Mutations in an antibody Fv designed against Upf2

The target is nonsense-mediated mRNA decay protein 2 (Upf2) from Schizosaccharomyces pombe, possibly a single domain of it.

Target sequence: LKKNTAFMKRCKSSLTSENYDSFIKEIKTLSLKKFIPEITAAIVEGMMKCKATKDILSSVKIVWALNLRFSTAFTGPMLANLYCALYPNPGYSLCHESYFELKQNENEVSEKDRSSHLLKVRPLLRFLIEFWLNGVVGTPEDFVSYLPSTDSNDKKFRKPWFEEQNLKKPLVVLLFNDLMDTRFGFLLLPVLTSLVRTFSCELFTTEDFEDKETLELVNRLNPVVWRTYLRKSLNSYVDKLE

The site is mostly helical, with an adjoining loop, and is rich in lysine and arginine. The binder is an antibody Fv of 232 residues.

Starting design: VH: EVQLVQSGAEVKKPGASVKVSCKASGYTFTEYYIHWVRQAPGQGLEWIGWIYPNSGDTYYNEKFKGRATLTADTSTSTAYLELSSLRSEDTAVYYCARDYYFTEYYFDYWGQGTLVTVSS VL: DIVMTQSPDSLAVSLGERATINCKSSESVLYSSNRKNYLAWYQQKPGQPPKLLIYWASTRESGVPDRFSGSGSGTDFTLTISSLQAEDVAVYYCQQYYSYPTFGQGTKVEIK

Predicted complex (target, then binder):
Amino acid sequence: LKKNTAFMKRCKSSLTSENYDSFIKEIKTLSLKKFIPEITAAIVEGMMKCKATKDILSSVKIVWALNLRFSTAFTGPMLANLYCALYPNPGYSLCHESYFELKQNENEVSEKDRSSHLLKVRPLLRFLIEFWLNGVVGTPEDFVSYLPSTDSNDKKFRKPWFEEQNLKKPLVVLLFNDLMDTRFGFLLLPVLTSLVRTFSCELFTTEDFEDKETLELVNRLNPVVWRTYLRKSLNSYVDKLE
Amino acid sequence: EVQLVQSGAEVKKPGASVKVSCKASGYTFTEYYIHWVRQAPGQGLEWIGWIYPNSGDTYYNEKFKGRATLTADTSTSTAYLELSSLRSEDTAVYYCARDYYFTEYYFDYWGQGTLVTVSS
Amino acid sequence: DIVMTQSPDSLAVSLGERATINCKSSESVLYSSNRKNYLAWYQQKPGQPPKLLIYWASTRESGVPDRFSGSGSGTDFTLTISSLQAEDVAVYYCQQYYSYPTFGQGTKVEIK
């Protein structure tokens, strides 16, 4: 029937708080297992269109409902699709040492193209942090096995996130390292500033929270040592603006 | 310095359309959402919608859907609001406002306002 | 839509005295994950556009005098002008941005 096609179209274009109850009902009742690849692609496209905080939060709950029904068969491919949308090729890897070799070769991506791309996919950065806060993803280990093969046509580069020493690091630490790279100026400043303003407590505070439950959650997700590291990195970034 | 400079006052008859411009300067126009907000005389503020100039994407308050059209010209750093099928209750000062960052939905810089008067 | 209701509709305060404006939202504007209240306050003087005073319920925008302070959480918020000055005569609006923007009806502050 056409109900599955309509569901996927709404994932692409109508991830809204107004549609939340309808999505939850359909996730419980529709036969969706055969359409998981299409659903993961549609949801990533729909996430790029989510703007208001209320819509983002209801979309996180929709993703969580799909995770409850399909577990890693959904969340793995969904996170892999999200990553590939953020970083479609090695030239978007600002922190990877191989970037400078690529810049010298014909596959170089300009600073303008990187900035334009990141502005386009900026909502996905917000969603990654929201998924981290809600336990959908913690580290690169959670989705590395769902990434496409890197052996096609001499495409062996992934971000260093997926190297053994980084697989268990908090994903947000690895992400903010990439965002705070100043070797190409401050083209990412508006995106970085927005994310810092939204998530400063969870990412950068070194002080205790008044609420013990919040403090315990944040310490499990992003321990003090990593928040201290990120705070120093942010301060260095701000100093270079001067 | 950030500036949003709007076109001048308009007088229109019911059923007509109006197009208000908002020229931005002092920042990178394509990196920030532009919102439109109106204020009827002696009344409060009412949000109309936004445009993201980089992509041309728009979103409209349901009350204005079908009558409001938001556009942007990146070559002139100018945003436009067009409101059709005007009625006397559309008489208001129309403001453009810059979203602080991307989609924060609070506004750090406002245009000076454009009075649109609809009278028979 | 999240309805924002201010009280009082107008307020007359003597110079140097405290002015207190209340704002109530029809649903919570507190985002539990980042513990921030998505609430802003604006000042609008006659013939001028609104000017941002406070965001995140309690954070003063750059250049806003210390006498302006915001407080509250969830559904109940307050703007306080600790010592009213002549230039503070204006209409004050609260605005939520947890969802698409909606504004309170405004509170007119006058010198008594």
């Amino acid at each position: 029937l056409k109900k599955n096609t309509a569901f996927m179209k709404r994932c692409k274009s109508s991830l809204t708080s107004e549609n939340y109850d309808s999505f939850i009902k359909e996730i419980k009742t529709l036969s969706l297992k055969k359409f998981i690849p299409e659903i993961t692609a549609a949801i990533v496209e729909g996430m790029m269109k989510c703007k208001a905080t209320k819509d983002i939060l209801s979309s996180v709950k929709i993703v969580w409902a799909l995770n409850l029904r399909f577990s890693t068969a959904f969340t793995g491919p969904m996170l892999a699709n999200l990553y590939c949308a953020l970083y479609p090729n090695p030239g978007y890897s600002l922190c990877h040492e191989s970037y400078f070799e690529l810049k010298q070769n014909e596959n170089e991506v300009s600073e303008k193209d990187r900035s334009s791309h990141l502005l386009k996919v900026r909502p996905l950065l917000r969603f990654l942090i929201e998924f981290w806060l809600n336990g959908v993803v913690g580290t690169p280990e959670d989705f590395v096995s769902y990434l496409p093969s890197t052996d096609s046509n001499d495409k062996k580069f992934r971000k260093p996130w997926f190297e053994e020493q980084n697989l268990k690091k908090p994903l947000v630490v690895l992400l903010f390292n990439d965002l705070m790279d100043t070797r190409f100026g401050f083209l990412l400043l508006p995106v970085l500033t927005s994310l810092v303003r939204t998530f400063s407590c969870e990412l950068f505070t070194t002080e205790d929270f008044e609420d013990k439950e919040t403090l315990e959650l944040v310490n499990r997700l992003n321990p003090v040592v990593w928040r201290t590291y990120l705070r120093k990195s942010l301060n260095s970034y701000v100093d270079k603006l001067e | 310095e950030v500036q949003l400079v709007q076109s001048g006052a308009e007088v229109k008859k019911p059923g007509a359309s109006v197009k208000v411009s908002c020229k931005a300067s002092g920042y990178t126009f394509t990196e920030y959402y532009i919102h439109w907000v109106r204020q009827a005389p002696g009344q409060g503020l009412e949000w109309i919608g936004w445009i993201y100039p980089n992509s041309g994407d728009t979103y409209y308050n349901e009350k204005f859907k079908g009558r409001a059209t938001l556009t942007a010209d990146t070559s002139t750093s100018t945003a436009y609001l067009e409101l059709s099928s005007l009625r006397s209750e559309d008489t208001a000062v129309y403001y453009c406002a810059r979203d602080y960052y991307f989609t924060e939905y609070y506004f750090d810089y406002w245009g000076q306002g454009t009075l649109v008067t609809v009278s028979s | 839509d999240i309805v924002m209701t201010q009280s009082p509709d107008s307020l007359a305060v003597s110079l140097g005295e405290r002015a207190t404006i209340n704002c109530k939202s029809s649903e919570s504007v507190l985002y539990s994950s980042n513990r921030k209240n998505y609430l802003a306050w604006y000042q609008q003087k006659p013939g001028q556009p609104p000017k941002l005073l406070i965001y995140w319920a309690s954070t003063r925008e750059s250049g806003v005098p210390d006498r302006f302070s915001g407080s509250g959480s969830g559904t109940d918020f307050t703007l306080t002008i600790s010592s009213l000055q002549a230039e503070d005569v204006a209409v004050y609006y609260c605005q939520q941005y947890y969802s698409y923007p909606t504004f309170g009806q405004g509170t007119k502050v006058e010198i008594k």

Numbering is sequential along each chain. Binder residues are marked VH or VL, and all others belong to the target. Initially, VH CDR3 lies against Lys51, Arg122 and the stretch from Pro190 to Arg197, while the VL loops reach Thr53, Lys54, Glu130 and Thr198. All structures and binding effects described here are computational predictions, not measurements.

Step 1. VH S55T makes predicted binding far weaker. The original CDR2 serine has no stable contact with the target, and the mutant cannot be placed reliably, so the contacts do not explain why an added methyl group costs so much. The starting design remains the parent, the best design so far and the basis for the next step.

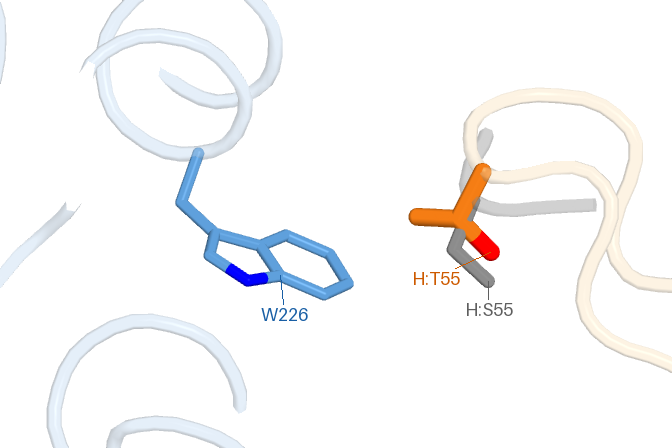
VH S55T near target Trp226, with the parent overlaid on the new pose, the old side chain in gray, the new one in orange and the target in blue. Dashes in these pictures mark polar contacts in a single prediction; some don't hold up in repeat predictions, and the text doesn't count them.

Step 2. The calculations indicate that VH Y100E with VL Y31I disfavors complex formation. VH Glu100 forms a salt bridge with Arg197, replacing the tyrosine's packing and hydrogen bond. VL Ile31 still rests against Thr53 and Leu57 but lacks the hydroxyl that bonded to Glu130. Either lost tyrosine could be responsible, and neither mutation is kept.

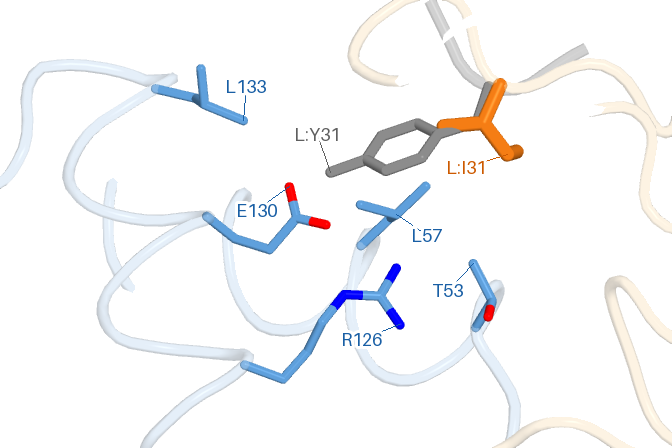
VL Y31I with target Thr53, Leu57 and Glu130.

Step 3. VH F102Y gives a binder predicted to be better than the parent. The phenylalanine lay against Arg122. The tyrosine keeps that contact, adds Pro123 and hydrogen-bonds to the Cys50 backbone, suggesting that its hydroxyl anchors the ring to the target loop. This design becomes the parent.

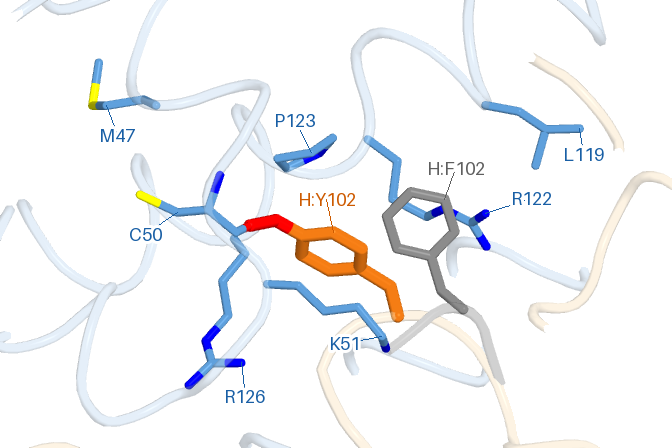
VH F102Y with target Cys50, Arg122 and Pro123.

Step 4. VH T28R, D57E and Y102W together weaken modelled binding. VH Trp102 gives up Cys50 and Pro123 for Pro190 and Val191. VH Arg28 gains a salt bridge with Glu111 but sits near the like-charged Arg114, and VH Glu57 only grazes Lys51. Loss of the backbone anchor may contribute, although it is not tested separately. The parent stands.

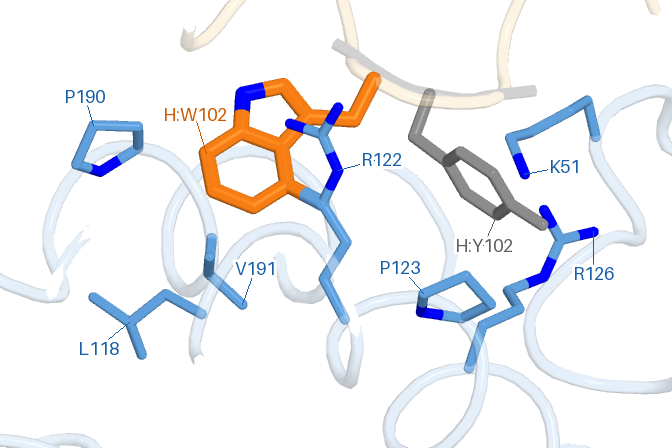
VH Y102W with target Arg122, Pro190 and Val191.

Step 5. By calculation, VH Y59D, VH Y102F and VL S99D strongly disfavor the complex. In the parent, VH Tyr59 has no lasting contact, VH Tyr102 bonds to Cys50 and VL Ser99 touches Lys54. The mutant lacks the anchoring hydroxyl, but its placement is too uncertain to establish a cause. It is discarded.

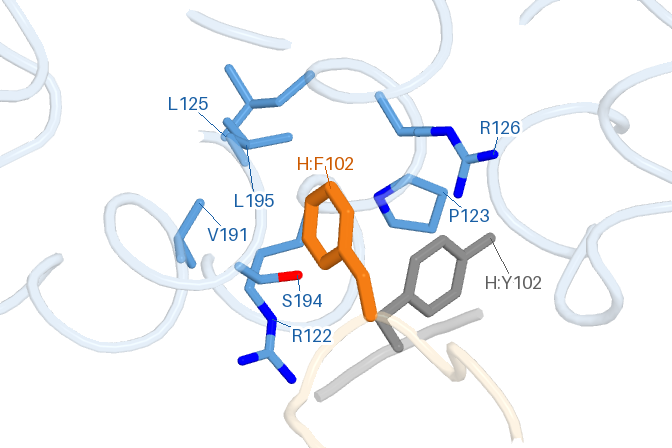
VH Y102F with target Arg122, Pro123 and Arg126.

Step 6. With VH D99S, VH Y102F and VL S99D, the Fv is expected to bind far better than the parent. The pose shifts. VH Ser99 gives up the aspartate's salt bridge with Lys51, which now pairs with VH Asp57. VH Phe102 lacks the Cys50 bond but nestles among Lys51, Arg122, Pro123 and Arg126, whose aliphatic portions suit a ring. VL Asp99 still touches Lys54, though close to the acidic Glu18 and Asp55. This step alone cannot apportion the gain, and all three mutations are carried forward.

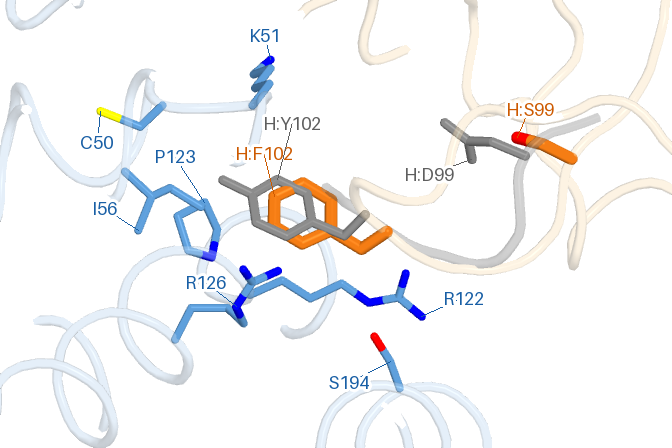
VH Y102F and D99S with target Lys51, Arg122, Pro123 and Arg126.

Step 7. VH Y59D, Y100T and E104Y make predicted binding much worse. VH Tyr104 hydrogen-bonds to Thr198 and the Ser194 backbone but forfeits the glutamate's salt bridge with Arg197, which also loses its contacts with VH Tyr101 and VH Tyr106. VH Asp59 stays against Lys51, and VH Thr100 drops marginal contacts with Pro190 and Thr193. Disruption around Arg197 is a plausible cause. None of the mutations is retained.

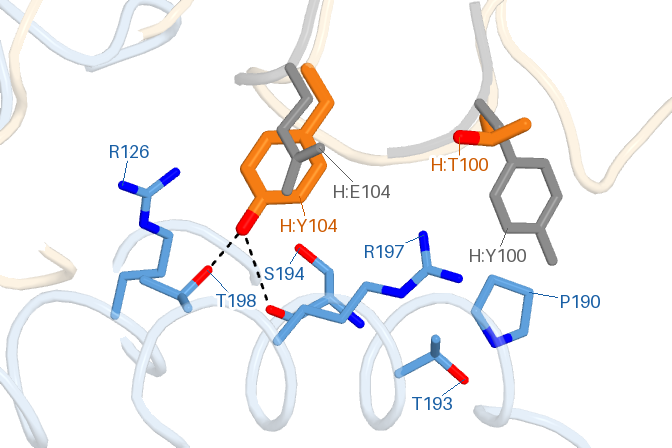
VH E104Y and Y100T with target Ser194, Arg197 and Thr198.

Step 8. The calculations indicate that VH Y59D, Y100L and T103E greatly disfavor association. No dependable arrangement of the complex emerges. In the parent, VH Tyr59 meets Lys51 and VH Tyr100 is peripheral, while VH Thr103 contacts Ala52 and hydrogen-bonds to Arg126. A longer, charged glutamate may not fit in the threonine's place, but its effect is not isolated. The parent is unchanged.

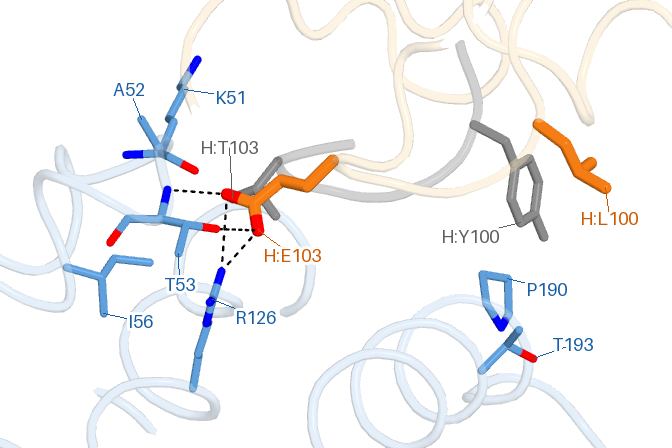
VH T103E and Y100L with target Ala52, Arg126, Pro190 and Thr193.

Step 9. VH E104Q with VL Y31F is predicted to yield a far poorer binder than the parent. Both mutations roughly preserve shape. One removes the charge that pairs with Arg197, and the other the hydroxyl that bonds to Arg126 and Glu130. The mutant cannot be positioned with confidence, which suggests that at least one of these polar groups matters. Both mutations are dropped.

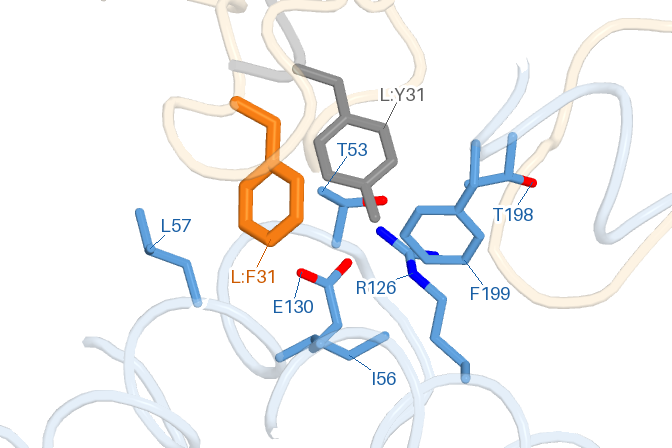
VL Y31F with target Thr53, Arg126 and Glu130.

Step 10. VH F102Y and VL D99S improve modelled binding. VH Tyr102 keeps the ring's contacts, adds Ile56, restores the Cys50 bond and links through its own backbone to Ser194. VL Ser99 retains Lys54 without placing a negative charge near Glu18 and Asp55. Either may help, and both are kept. The new parent differs from the step 3 design only by VH D99S, which ties the large predicted gain between them to that mutation.

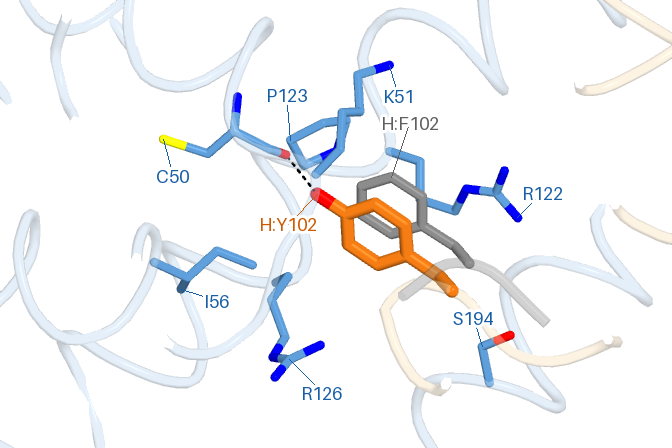
VH F102Y with target Cys50, Ile56, Arg126 and Ser194.

Step 11. VH Y59D, Y100P and Y102F are calculated to disfavor the complex slightly. VH Phe102 preserves most of the packing but loses Arg126 and the bonds to Cys50 and Ser194. VH Asp59 brushes Lys51, and VH Pro100 gives up faint contacts with Pro190 and Thr193. The small penalty suggests that all three are largely tolerated in this combination, but the parent is retained.

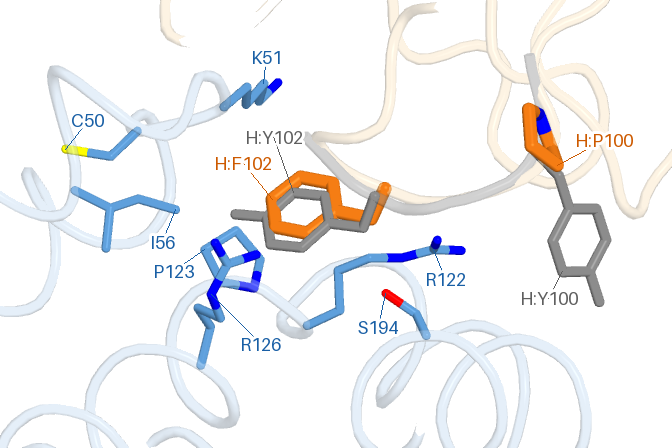
VH Y102F and Y100P with target Cys50, Arg126 and Ser194.

Step 12. With VH Y59D, VH Y102W and VL S32D, the Fv is expected to be a poorer binder than the parent. VH Trp102 stays among Ile56, Arg122, Pro123 and Arg126, but loses Lys51 and the tyrosine's hydrogen bonds. VH Asp59 gains contact with Lys51, while VL Asp32 loses a light touch on Leu57. The bulkier indole may fit less well, though the cause could be shared. The mutant is set aside.

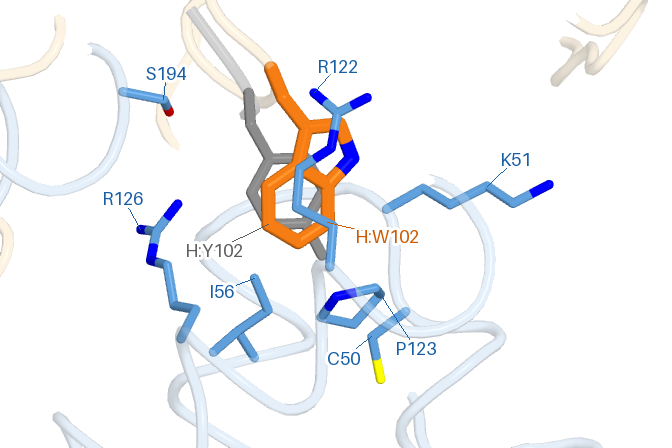
VH Y102W with target Ile56, Arg122, Pro123 and Arg126.

Step 13. VL Y100F makes predicted binding far worse. Both rings lie against Lys51 and Ala52, so local contacts do not explain the result. Elsewhere, despite some new contacts, VH Glu104 loses its salt bridge with Arg197 and VH Tyr102 its bond to Ser194. The hydroxyl may therefore support the interface indirectly. The parent keeps its tyrosine.

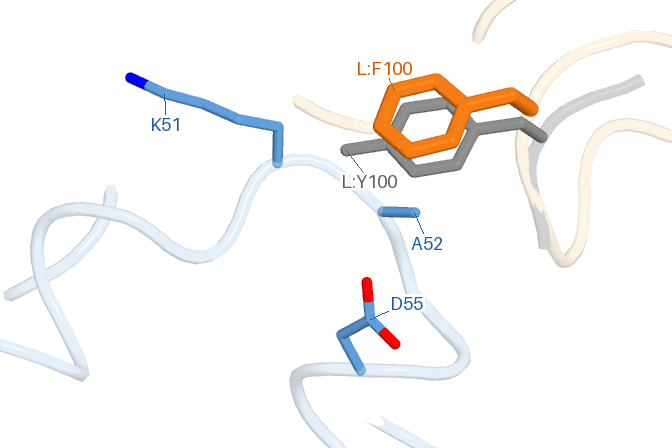
VL Y100F with target Lys51, Ala52 and Asp55.

Step 14. In the calculations, VH Y59D, Y100L and Y102W strongly disfavor complex formation. VH Trp102 touches the same side chains as the tyrosine but makes no bond to Cys50 or Ser194. VH Asp59 reaches Lys51, and VH Leu100 has no persistent contact. The neighboring VH Thr103, VH Glu104 and VH Tyr105 each lose an interaction, hinting at a disturbed CDR3 loop. The mutations are not kept.

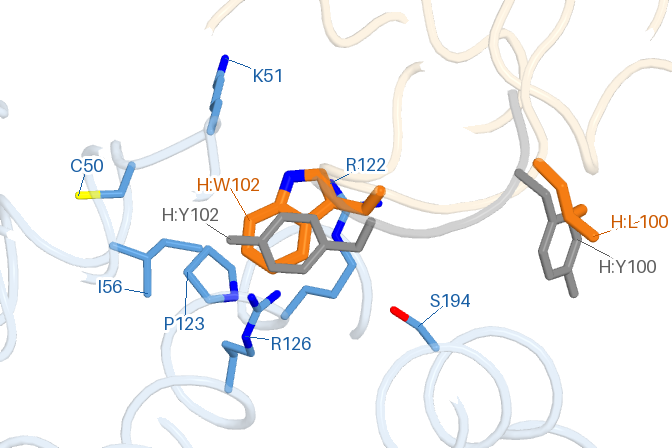
VH Y102W and Y100L with target Cys50, Lys51, Arg122 and Ser194.

The best design overall comes from step 10. It differs from the start by VH D99S and VH F102Y, and is predicted to bind far better.

Final design: VH: EVQLVQSGAEVKKPGASVKVSCKASGYTFTEYYIHWVRQAPGQGLEWIGWIYPNSGDTYYNEKFKGRATLTADTSTSTAYLELSSLRSEDTAVYYCARSYYYTEYYFDYWGQGTLVTVSS VL: DIVMTQSPDSLAVSLGERATINCKSSESVLYSSNRKNYLAWYQQKPGQPPKLLIYWASTRESGVPDRFSGSGSGTDFTLTISSLQAEDVAVYYCQQYYSYPTFGQGTKVEIK

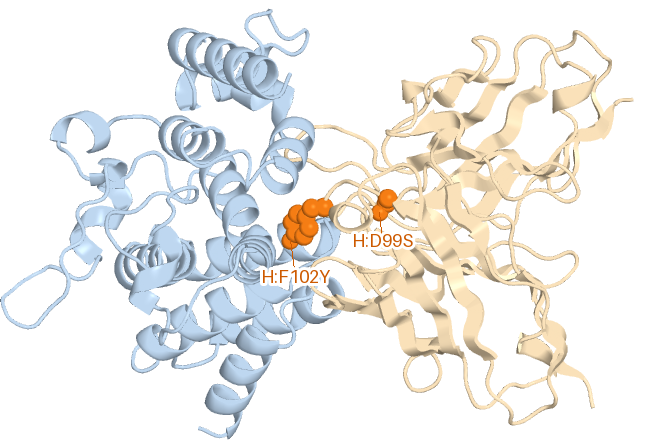
The final complex, with the target in pale blue, the binder in pale orange and the VH D99S and F102Y side chains as orange spheres.

The predictions favor a tyrosine at VH 102, with its ring among Lys51, Ile56, Arg122, Pro123 and Arg126 and a hydrogen bond to the Cys50 backbone. At VH 99 they prefer a neutral serine to aspartate, leaving VH Asp57 to pair with Lys51. At VL 100 they strongly prefer tyrosine to phenylalanine. They also support keeping the acidic VH Glu104 opposite Arg197, the small polar VH Thr103 beside Thr53 and Arg126, and the hydroxyl of VL Tyr31 at Arg126 and Glu130, although these positions change only in combinations.

Designs with tryptophan at VH 102, aspartate at VH 59 or a replacement for VH Tyr100 always fall behind their parent, but none of those mutations is tested alone. Even conservative mutations call for caution, since VH S55T and VL Y100F each carry a large predicted cost that their direct contacts do not reveal.